# Designing an antibody Fv against ribosomal protein uL14c

The target, large ribosomal subunit protein uL14c from Euglena longa: MIQTQTYLNVSDNSGAKKIMCISIISTKRKYAKIGDTIIAVVKKASPNKIIKKSMIVKALIIRTTKPLYRKHNNMYISFNENAAIIINTDNTLKGTNIFGPVPRELMNIGFTNLNSTAKLII

The starting Fv: VH: QVQLVQSGAEVKKPGASVKVSCKAFGYTFTDHDMHWVRQAPGQGLEWVGWIDPDDGDTNYAQKFQGRVTMTRDTSISTAYMELSRLRSDDTAVYYCAREDEKLVGLEIWGQGTMVTVSS VL: DIQMTQSPSSVSASVGDRVTIACRASESILIVVNWYQQRPGKAPQLLIYANTKLASGVPSRFSGSGSGTDFTLTINSLQPEDFATYYCQQINDGSWTFGGGTKLEIK

A model of the two together, with the target as the first chain:
Amino acid sequence: MIQTQTYLNVSDNSGAKKIMCISIISTKRKYAKIGDTIIAVVKKASPNKIIKKSMIVKALIIRTTKPLYRKHNNMYISFNENAAIIINTDNTLKGTNIFGPVPRELMNIGFTNLNSTAKLII
Amino acid sequence: QVQLVQSGAEVKKPGASVKVSCKAFGYTFTDHDMHWVRQAPGQGLEWVGWIDPDDGDTNYAQKFQGRVTMTRDTSISTAYMELSRLRSDDTAVYYCAREDEKLVGLEIWGQGTMVTVSS
Amino acid sequence: DIQMTQSPSSVSASVGDRVTIACRASESILIVVNWYQQRPGKAPQLLIYANTKLASGVPSRFSGSGSGTDFTLTINSLQPEDFATYYCQQINDGSWTFGGGTKLEIK
């Protein structure tokens, strides 16, 4: 479950590697899920990138360890990690490349270029 | 008990360098970034930069870029800040402060080290 | 760098008063603004982090609020130990910029 102080892996090429959740923007619930946006602090970053450690970023949750129910085929999908990608304040993607699988449920939430940037949609 | 203990006061002439130490107690030194913040007499707080003691990575405020060097010795849990080419306006109390792992702030502070630059 | 402009630079108040201190960012920021208290001759102490969250051991009479460019620290029912200097801080751009400070003095 993703809440304040939860660490997430960053699955894009924005420069951030690990982030910690500070606040959940997109819901009033205590826990965030796939498709929610959060405010986070960068805890680990790649060298020589615009994003540095300790910066505050907005992020979109793309994978969680909690099972996601798919009513269409009565199945559950889950991931081995909690993962996010960095987004700008206007909800555009910061990175140009998303690593790993992106659940299809995200394609309906209106983030610009998500469909074209994700290489594996499951 | 978590605490930070800094080296003693220093008096320097313009053009010299100063190296301030900050020894950490009561926690795993490499788990938390160490910040340096200064305060000129009667003035406000000014952030100098941070060091990650695990890998030695640093980030300096633009004002100090090129004059400040932050280092650490993990064997004695000690962080260092060196400021070169000192000027009279570098006269200040220099604090070390530990970034909390769970918070986005500086919760634990050293006692401060007065550095006086006078001709 | 994002600059923080703090006002007023000083304020006089009495025990029991309610005081509000303002901090304005030079551009709109995400909600991560910290507040520090510094008593005379002492190191600063973290008071509020992430705009609204109280640091460990901080009394509930302290509160933070705000968004965009405008942030406030409010102290309800001042106590004698609250007469100090208060600093806001932003970290949004990776530079840990402090405001100029507000000295809270006893009337």
């Amino acid at each position: 479950m993703i809440q304040t102080q939860t660490y997430l892996n960053v699955s894009d090429n924005s420069g951030a590697k690990k982030i910690m959740c500070i606040s959940i923007i997109s819901t009033k619930r205590k826990y965030a899920k796939i498709g929610d946006t959060i405010i986070a602090v960068v805890k680990k970053a790649s060298p020589n990138k615009i994003i540095k450690k300790s910066m505050i970023v907005k992020a979109l949750i793309i994978r969680t360890t909690k099972p996601l129910y798919r009513k269409h085929n009565n199945m559950y999908i889950s991931f081995n990690e909690n993962a996010a990608i960095i987004i700008n304040t206007d909800n555009t993607l910061k990175g140009t490349n998303i690593f790993g699988p992106v659940p299809r449920e995200l394609m309906n939430i209106g983030f610009t270029n998500l469909n074209s940037t994700a290489k594996l949609i499951i | 008990q978590v605490q930070l203990v800094q080296s003693g006061a220093e008096v320097k002439k313009p053009g010299a360098s100063v190296k301030v130490s900050c020894k950490a107690f009561g926690y795993t030194f490499t788990d938390h970034d160490m910040h340096w913040v200064r305060q000129a007499p009667g003035q406000g707080l000014e952030w100098v930069g941070w060091i990650d003691p695990d890998d030695g990575d640093t980030n300096y405020a633009q004002k100090f870029q090129g004059r400040v060097t932050m280092t650490r010795d993990t064997s004695i849990s000690t962080a260092y800040m060196e400021l070169s080419r000192l000027r009279s306006d570098d006269t200040a109390v220099y604090y070390c402060a530990r970034e909390d792992e769970k918070l986005v702030g500086l919760e634990i502070w050293g006692q401060g080290t007065m550095v006086t630059v006078s001709s | 760098d994002i600059q923080m402009t703090q006002s007023p630079s000083s304020v006089s108040a009495s025990v029991g008063d309610r005081v509000t201190i303002a901090c304005r960012a030079s551009e709109s920021i995400l909600i991560v603004v910290n507040w520090y208290q510094q008593r005379p001759g002492k190191a600063p102490q973290l008071l509020i982090y992430a705009n609204t969250k109280l640091a460990s051991g901080v009394p509930s009479r302290f509160s933070g609020s705000g968004s965009g460019t405008d942030f406030t620290l409010t102290i309800n029912s001042l106590q004698p130990e609250d007469f100090a200097t208060y600093y806001c801080q932003q970290i949004n751009d990776g530079s840990w910029t402090f405001g100029g400070g507000t000295k809270l003095e006893i009337k």

The site comprises strand residues Q5, Y7, M20, I22, I39, V41, K43 and S54 through K58, with loop residues T4, K52 and K53. Target residues carry no prefix, while H: and L: mark the binder's heavy and light chains, each numbered sequentially. Every structure here, like every gain, loss or tie, is computed rather than measured.

## L:Y49N/L:A50V

Problem: Framework residue L:Y49 makes no lasting contact, and L:A50 in CDR-L2 grazes I22. How do these mutations change binding?

Solution: Predicted binding stays as is, so the starting design remains the current lead. L:V50 packs against I22 and H:K102 gains a backbone hydrogen bond to Q5, but contacts lost with K43, V57 and I39 may offset this.

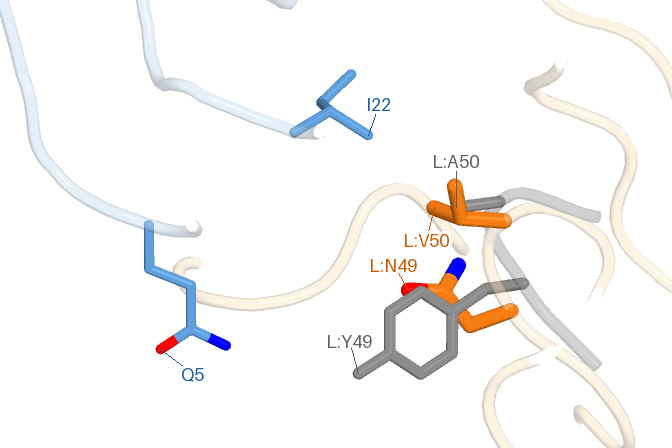
L:Y49N/L:A50V near Q5 and I22, with old side chains gray, new ones orange and target residues blue. These views use one predicted model apiece and draw its polar contacts as dashes; the text follows the consensus of the predictions, so the two can differ.

## H:D33Y/H:D54G

Problem: H:D33 in CDR-H1 forms a salt bridge with K53, while H:D54 has no stable partner. Replacing both would impair recognition. True?

Solution: Not true; modelled recognition holds steady, and neither mutation is kept. H:Y33 hydrogen-bonds to K53 and rests against it, while H:D55 and H:D57 form salt bridges to that lysine, probably compensating for the lost one.

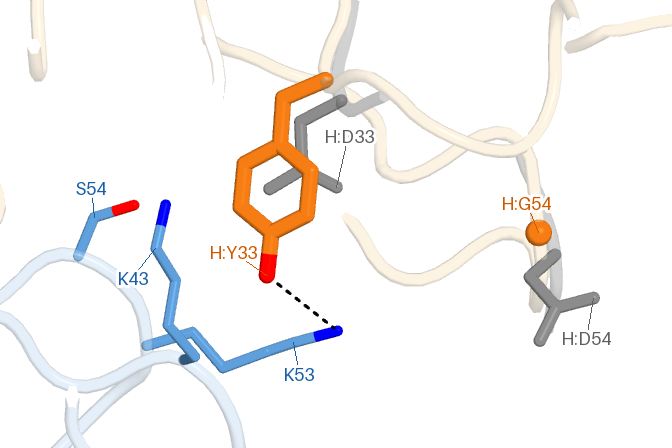
H:D33Y/H:D54G with K43, K53 and S54.

## H:E101V/L:I91A

Problem: H:E101 in CDR-H3 makes a backbone hydrogen bond to K43, and L:I91 in CDR-L3 lies against I56. Does this candidate attach better?

Solution: No, it is predicted to attach far less well and is dropped. No reliable bound structure emerges, so contacts cannot explain the loss or assign it to either mutation.

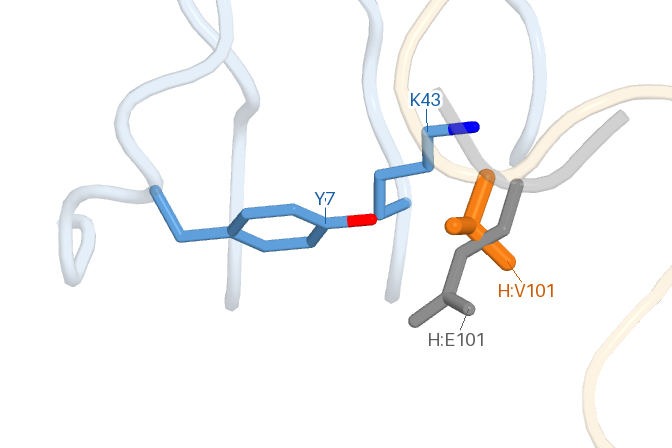
H:E101V with Y7 and K43.

## H:D100Y/L:L30F

Problem: H:D100 in CDR-H3 has no regular contact, whereas L:L30 in CDR-L1 sits on I39, I56 and V57. What do two aromatic replacements do to binding?

Solution: They erode predicted binding and are discarded. H:Y100 finds no partner. L:F30 additionally reaches K58 and T89, but other binder residues let go of I39, V41 and K43. The larger ring may shift the fit, though its effect is not isolated.

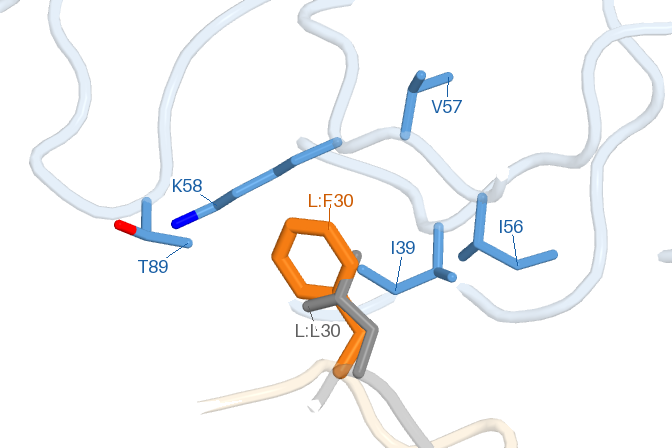
L:L30F among I39, I56, V57, K58 and T89.

## H:K102Y/L:I91T

Problem: H:K102 in CDR-H3 leans on Q5, and L:I91 on I56. Is it true that these mutations would impair recognition?

Solution: No, computed recognition improves, and this candidate becomes the current lead. H:Y102 covers Y7 as well as Q5. L:T91 still touches I56 and adds a hydrogen bond to the S54 backbone. Either the broad ring or the threonine hydroxyl could account for the gain.

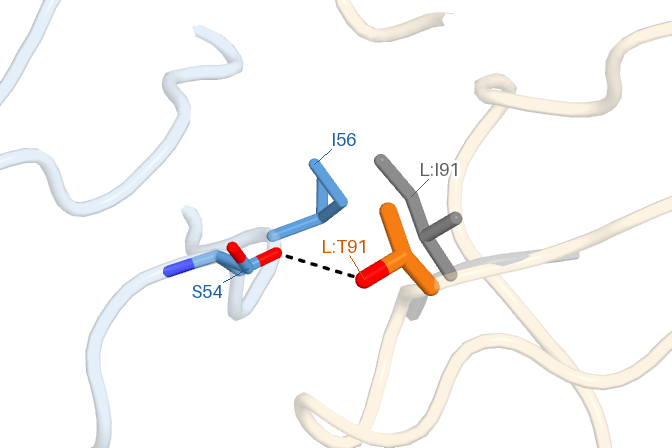
L:I91T beside S54 and I56.

## L:I31P/L:N92Q

Problem: L:I31 in CDR-L1 contacts I39. L:N92 in CDR-L3 packs against I56 and hydrogen-bonds to it, backbone to backbone. Can you say whether attachment gets better?

Solution: Yes, better attachment is predicted, and both mutations join the current lead. L:P31 stays on I39, while L:Q92 keeps the backbone pairing and trades packing for another hydrogen bond to the I56 backbone. L:K53 now bonds to the I22 backbone, although L:T91 loses its contacts. The new bonds may help, as may a loop stiffened by proline.

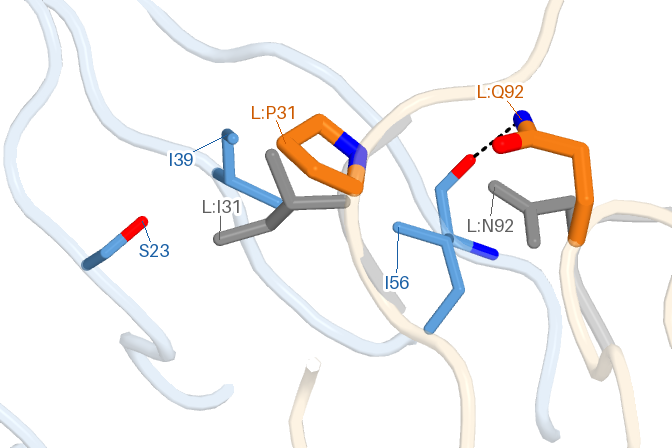
L:I31P/L:N92Q with S23, I39 and I56.

## L:S95N/L:W96F

Problem: In CDR-L3, L:S95 lacks a consistent partner and L:W96 rests on S54. Explain briefly how binding changes.

Solution: Modelled binding gets a boost, making this the current lead. L:N95 remains unengaged, L:F96 still meets S54, and a salt bridge from H:E99 to K43 disappears. These contacts do not explain the improvement.

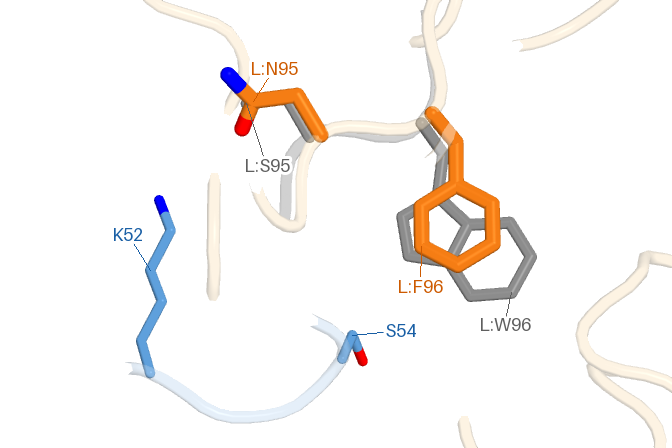
L:S95N/L:W96F near K52 and S54.

## H:D57E/H:L106P

Problem: Neither H:D57 in CDR-H2 nor H:L106 in CDR-H3 touches the target consistently. Mutating them would impair recognition. True?

Solution: Not true; recognition is expected to stay level, and the current lead stands. H:E57 only brushes K53. CDR-H3 gains polar contacts with K43 and Y7 while H:V104 leaves I22, possibly an even trade.

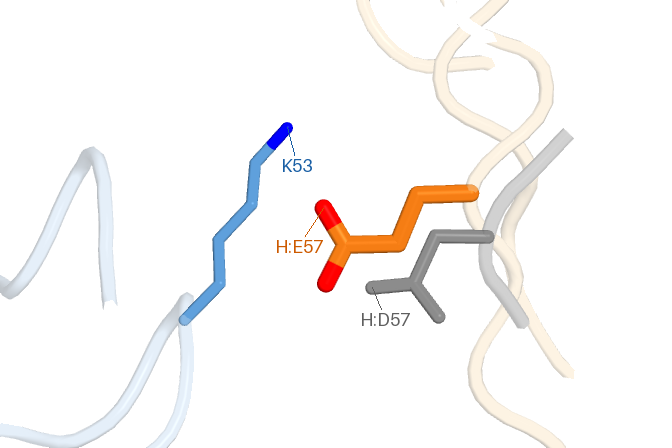
H:D57E beside the target's K53.

## L:L30E/L:V32Y

Problem: In CDR-L1, L:L30 now spans I39, I56, V57 and K58, and L:V32 touches I22 and I56. Does the mutated binder attach better than before?

Solution: No, predicted attachment is much weaker, and the candidate is set aside. L:E30 retains only I39 and I56. L:Y32 adds I39 and a hydrogen bond to S23, but L:P31 loses I39, and both H:V104 and L:K53 lose I22. A charge on this hydrophobic patch, crowding by tyrosine, or both may be responsible.

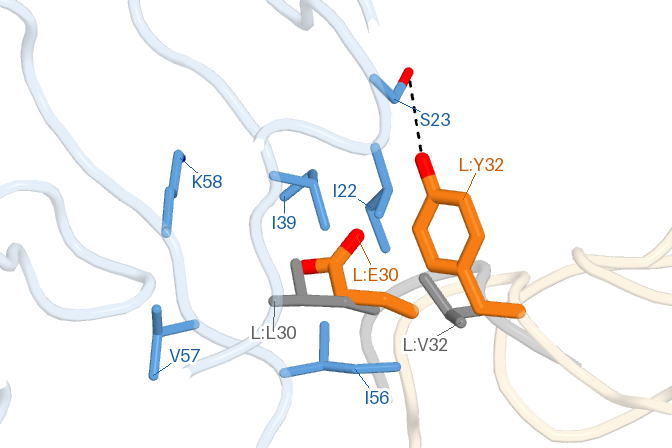
L:L30E/L:V32Y with I22, S23, I39, I56, V57 and K58.

## H:V104F/L:Q92F

Problem: H:V104 in CDR-H3 nestles against I22 and V41, while L:Q92 hydrogen-bonds to the I56 backbone. How does phenylalanine at both positions affect binding?

Solution: It weakens computed binding, so neither is retained. H:F104 keeps V41 but exchanges I22 for S54 and I56. L:F92 preserves the backbone pairing, with packing in place of the extra hydrogen bond, and H:W50 comes off K53. Two rings converging on I56 may be too bulky.

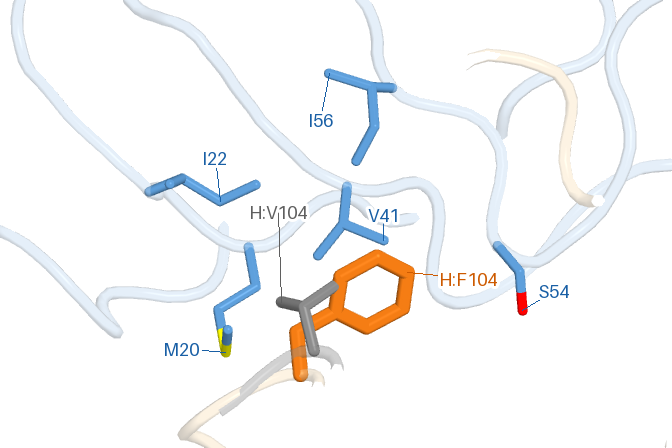
H:V104F among M20, I22, V41, S54 and I56.

## H:Y102K/L:Q92N

Problem: H:Y102 now covers Q5, Y7 and M20, and L:Q92 holds the I56 backbone. Restoring the starting residues would impair recognition. True?

Solution: Not true; predicted recognition is about the same, and the current lead is unchanged. H:K102 contacts only Q5 but adds a backbone hydrogen bond there, and L:N92 still pairs with I56. Neither tyrosine nor glutamine appears essential in this setting.

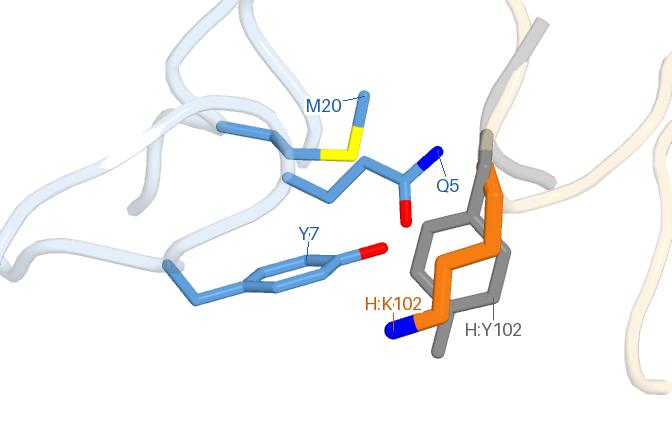
H:Y102K with Q5, Y7 and M20.

## H:D52E/L:K53W

Problem: H:D52 in CDR-H2 forms a salt bridge with the target's K53. The binder's L:K53, in CDR-L2, hydrogen-bonds to the I22 backbone. Would you expect better attachment after these mutations?

Solution: No, modelled attachment is poorer, and both are left behind. H:E52 bridges to K44 as well as K53, but L:W53 merely skims T4 and I22, and H:Y102 loses M20. The missing hydrogen bond is a plausible cause, though the longer acid could also contribute.

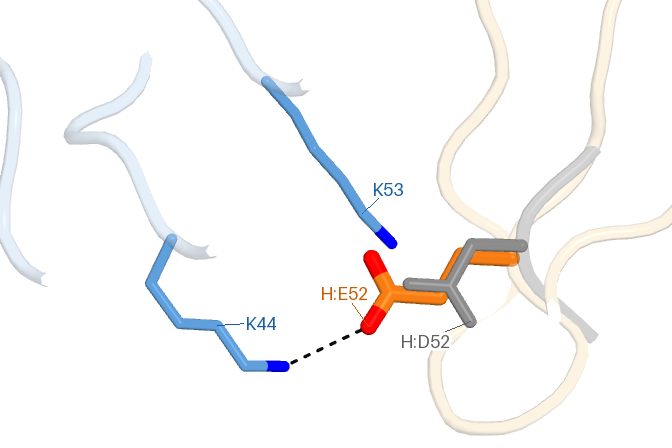
H:D52E near the target's K44 and K53.

## H:Y102K/H:V104L

Problem: H:Y102 lies across Q5, Y7 and M20, and H:V104 across I22 and V41. What happens to binding?

Solution: Predicted binding hardly changes, so the current lead stays. H:K102 touches only Q5, while H:L104 keeps I22 and V41 and picks up M20. Leucine may make up for some of the packing that tyrosine supplied.

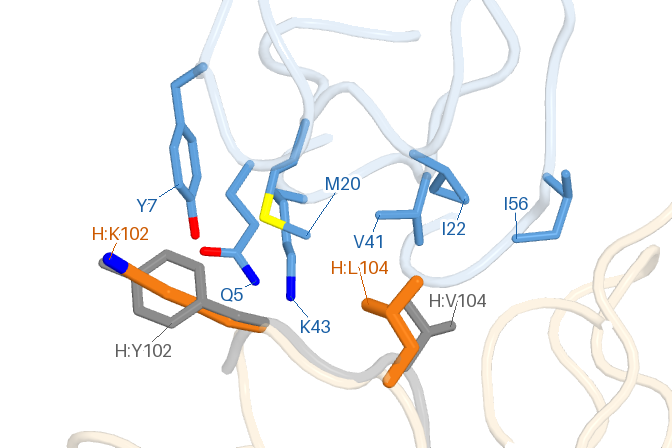
H:Y102K/H:V104L with Q5, Y7, M20, I22 and V41.

## L:D93E/L:G94Q

Problem: In CDR-L3, L:D93 lightly contacts K52 and M55, and L:G94 grazes K53, S54 and M55. Enlarging both would impair recognition. True?

Solution: True, computed recognition is severely impaired, and the candidate is rejected. With no dependable model of the complex, the cause is uncertain. Glycine may permit a turn or close approach that glutamine cannot.

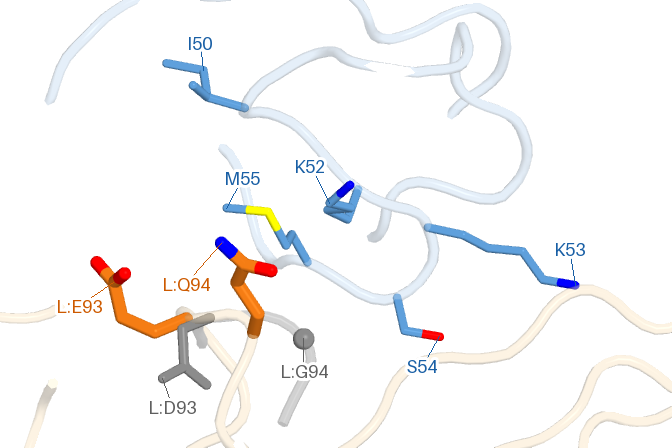
L:D93E/L:G94Q with I50, K52, K53, S54 and M55.

## What the target wants

The best design carries H:K102Y/L:I31P/L:I91T/L:N92Q/L:S95N/L:W96F. It is predicted to bind far better than the start, with a confidently modelled interface.

Its sequence: VH: QVQLVQSGAEVKKPGASVKVSCKAFGYTFTDHDMHWVRQAPGQGLEWVGWIDPDDGDTNYAQKFQGRVTMTRDTSISTAYMELSRLRSDDTAVYYCAREDEYLVGLEIWGQGTMVTVSS VL: DIQMTQSPSSVSASVGDRVTIACRASESILPVVNWYQQRPGKAPQLLIYANTKLASGVPSRFSGSGSGTDFTLTINSLQPEDFATYYCQQTQDGNFTFGGGTKLEIK

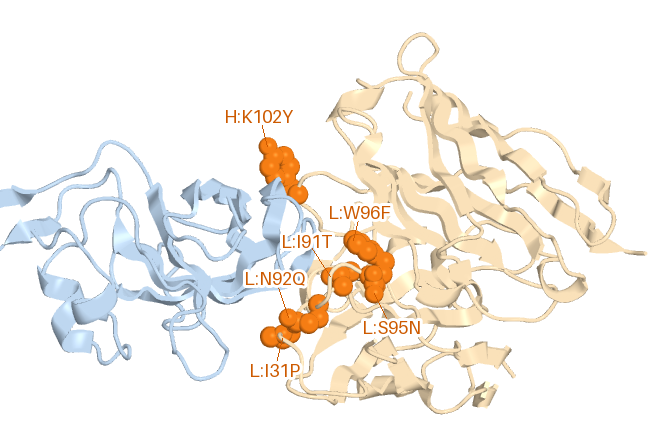
The final complex, with the target pale blue, the binder pale orange and mutated side chains as orange spheres.

The predictions favor modest nonpolar side chains at L:L30, L:P31, L:V32 and H:V104, covering I22, I39, V41 and I56. Around this patch they favor hydrogen bonds to the target's backbone, from L:K53 to I22 and from L:Q92 to I56, where asparagine also seems acceptable.

The target's K53 is met by the acids H:D33 and H:D52 and the ring of H:W50, with L:F96 nearby on S54. H:E101 bonds to Y7 and K43, and H:Y102 covers Q5, Y7 and M20, although lysine appears tolerated there.

The predictions argue against charge or aromatic bulk over the hydrophobic patch, against enlarging L:D93 and L:G94 together, and against H:E101V/L:I91A and H:D52E/L:K53W. Because the mutations come in pairs, each preference at a single position remains an inference.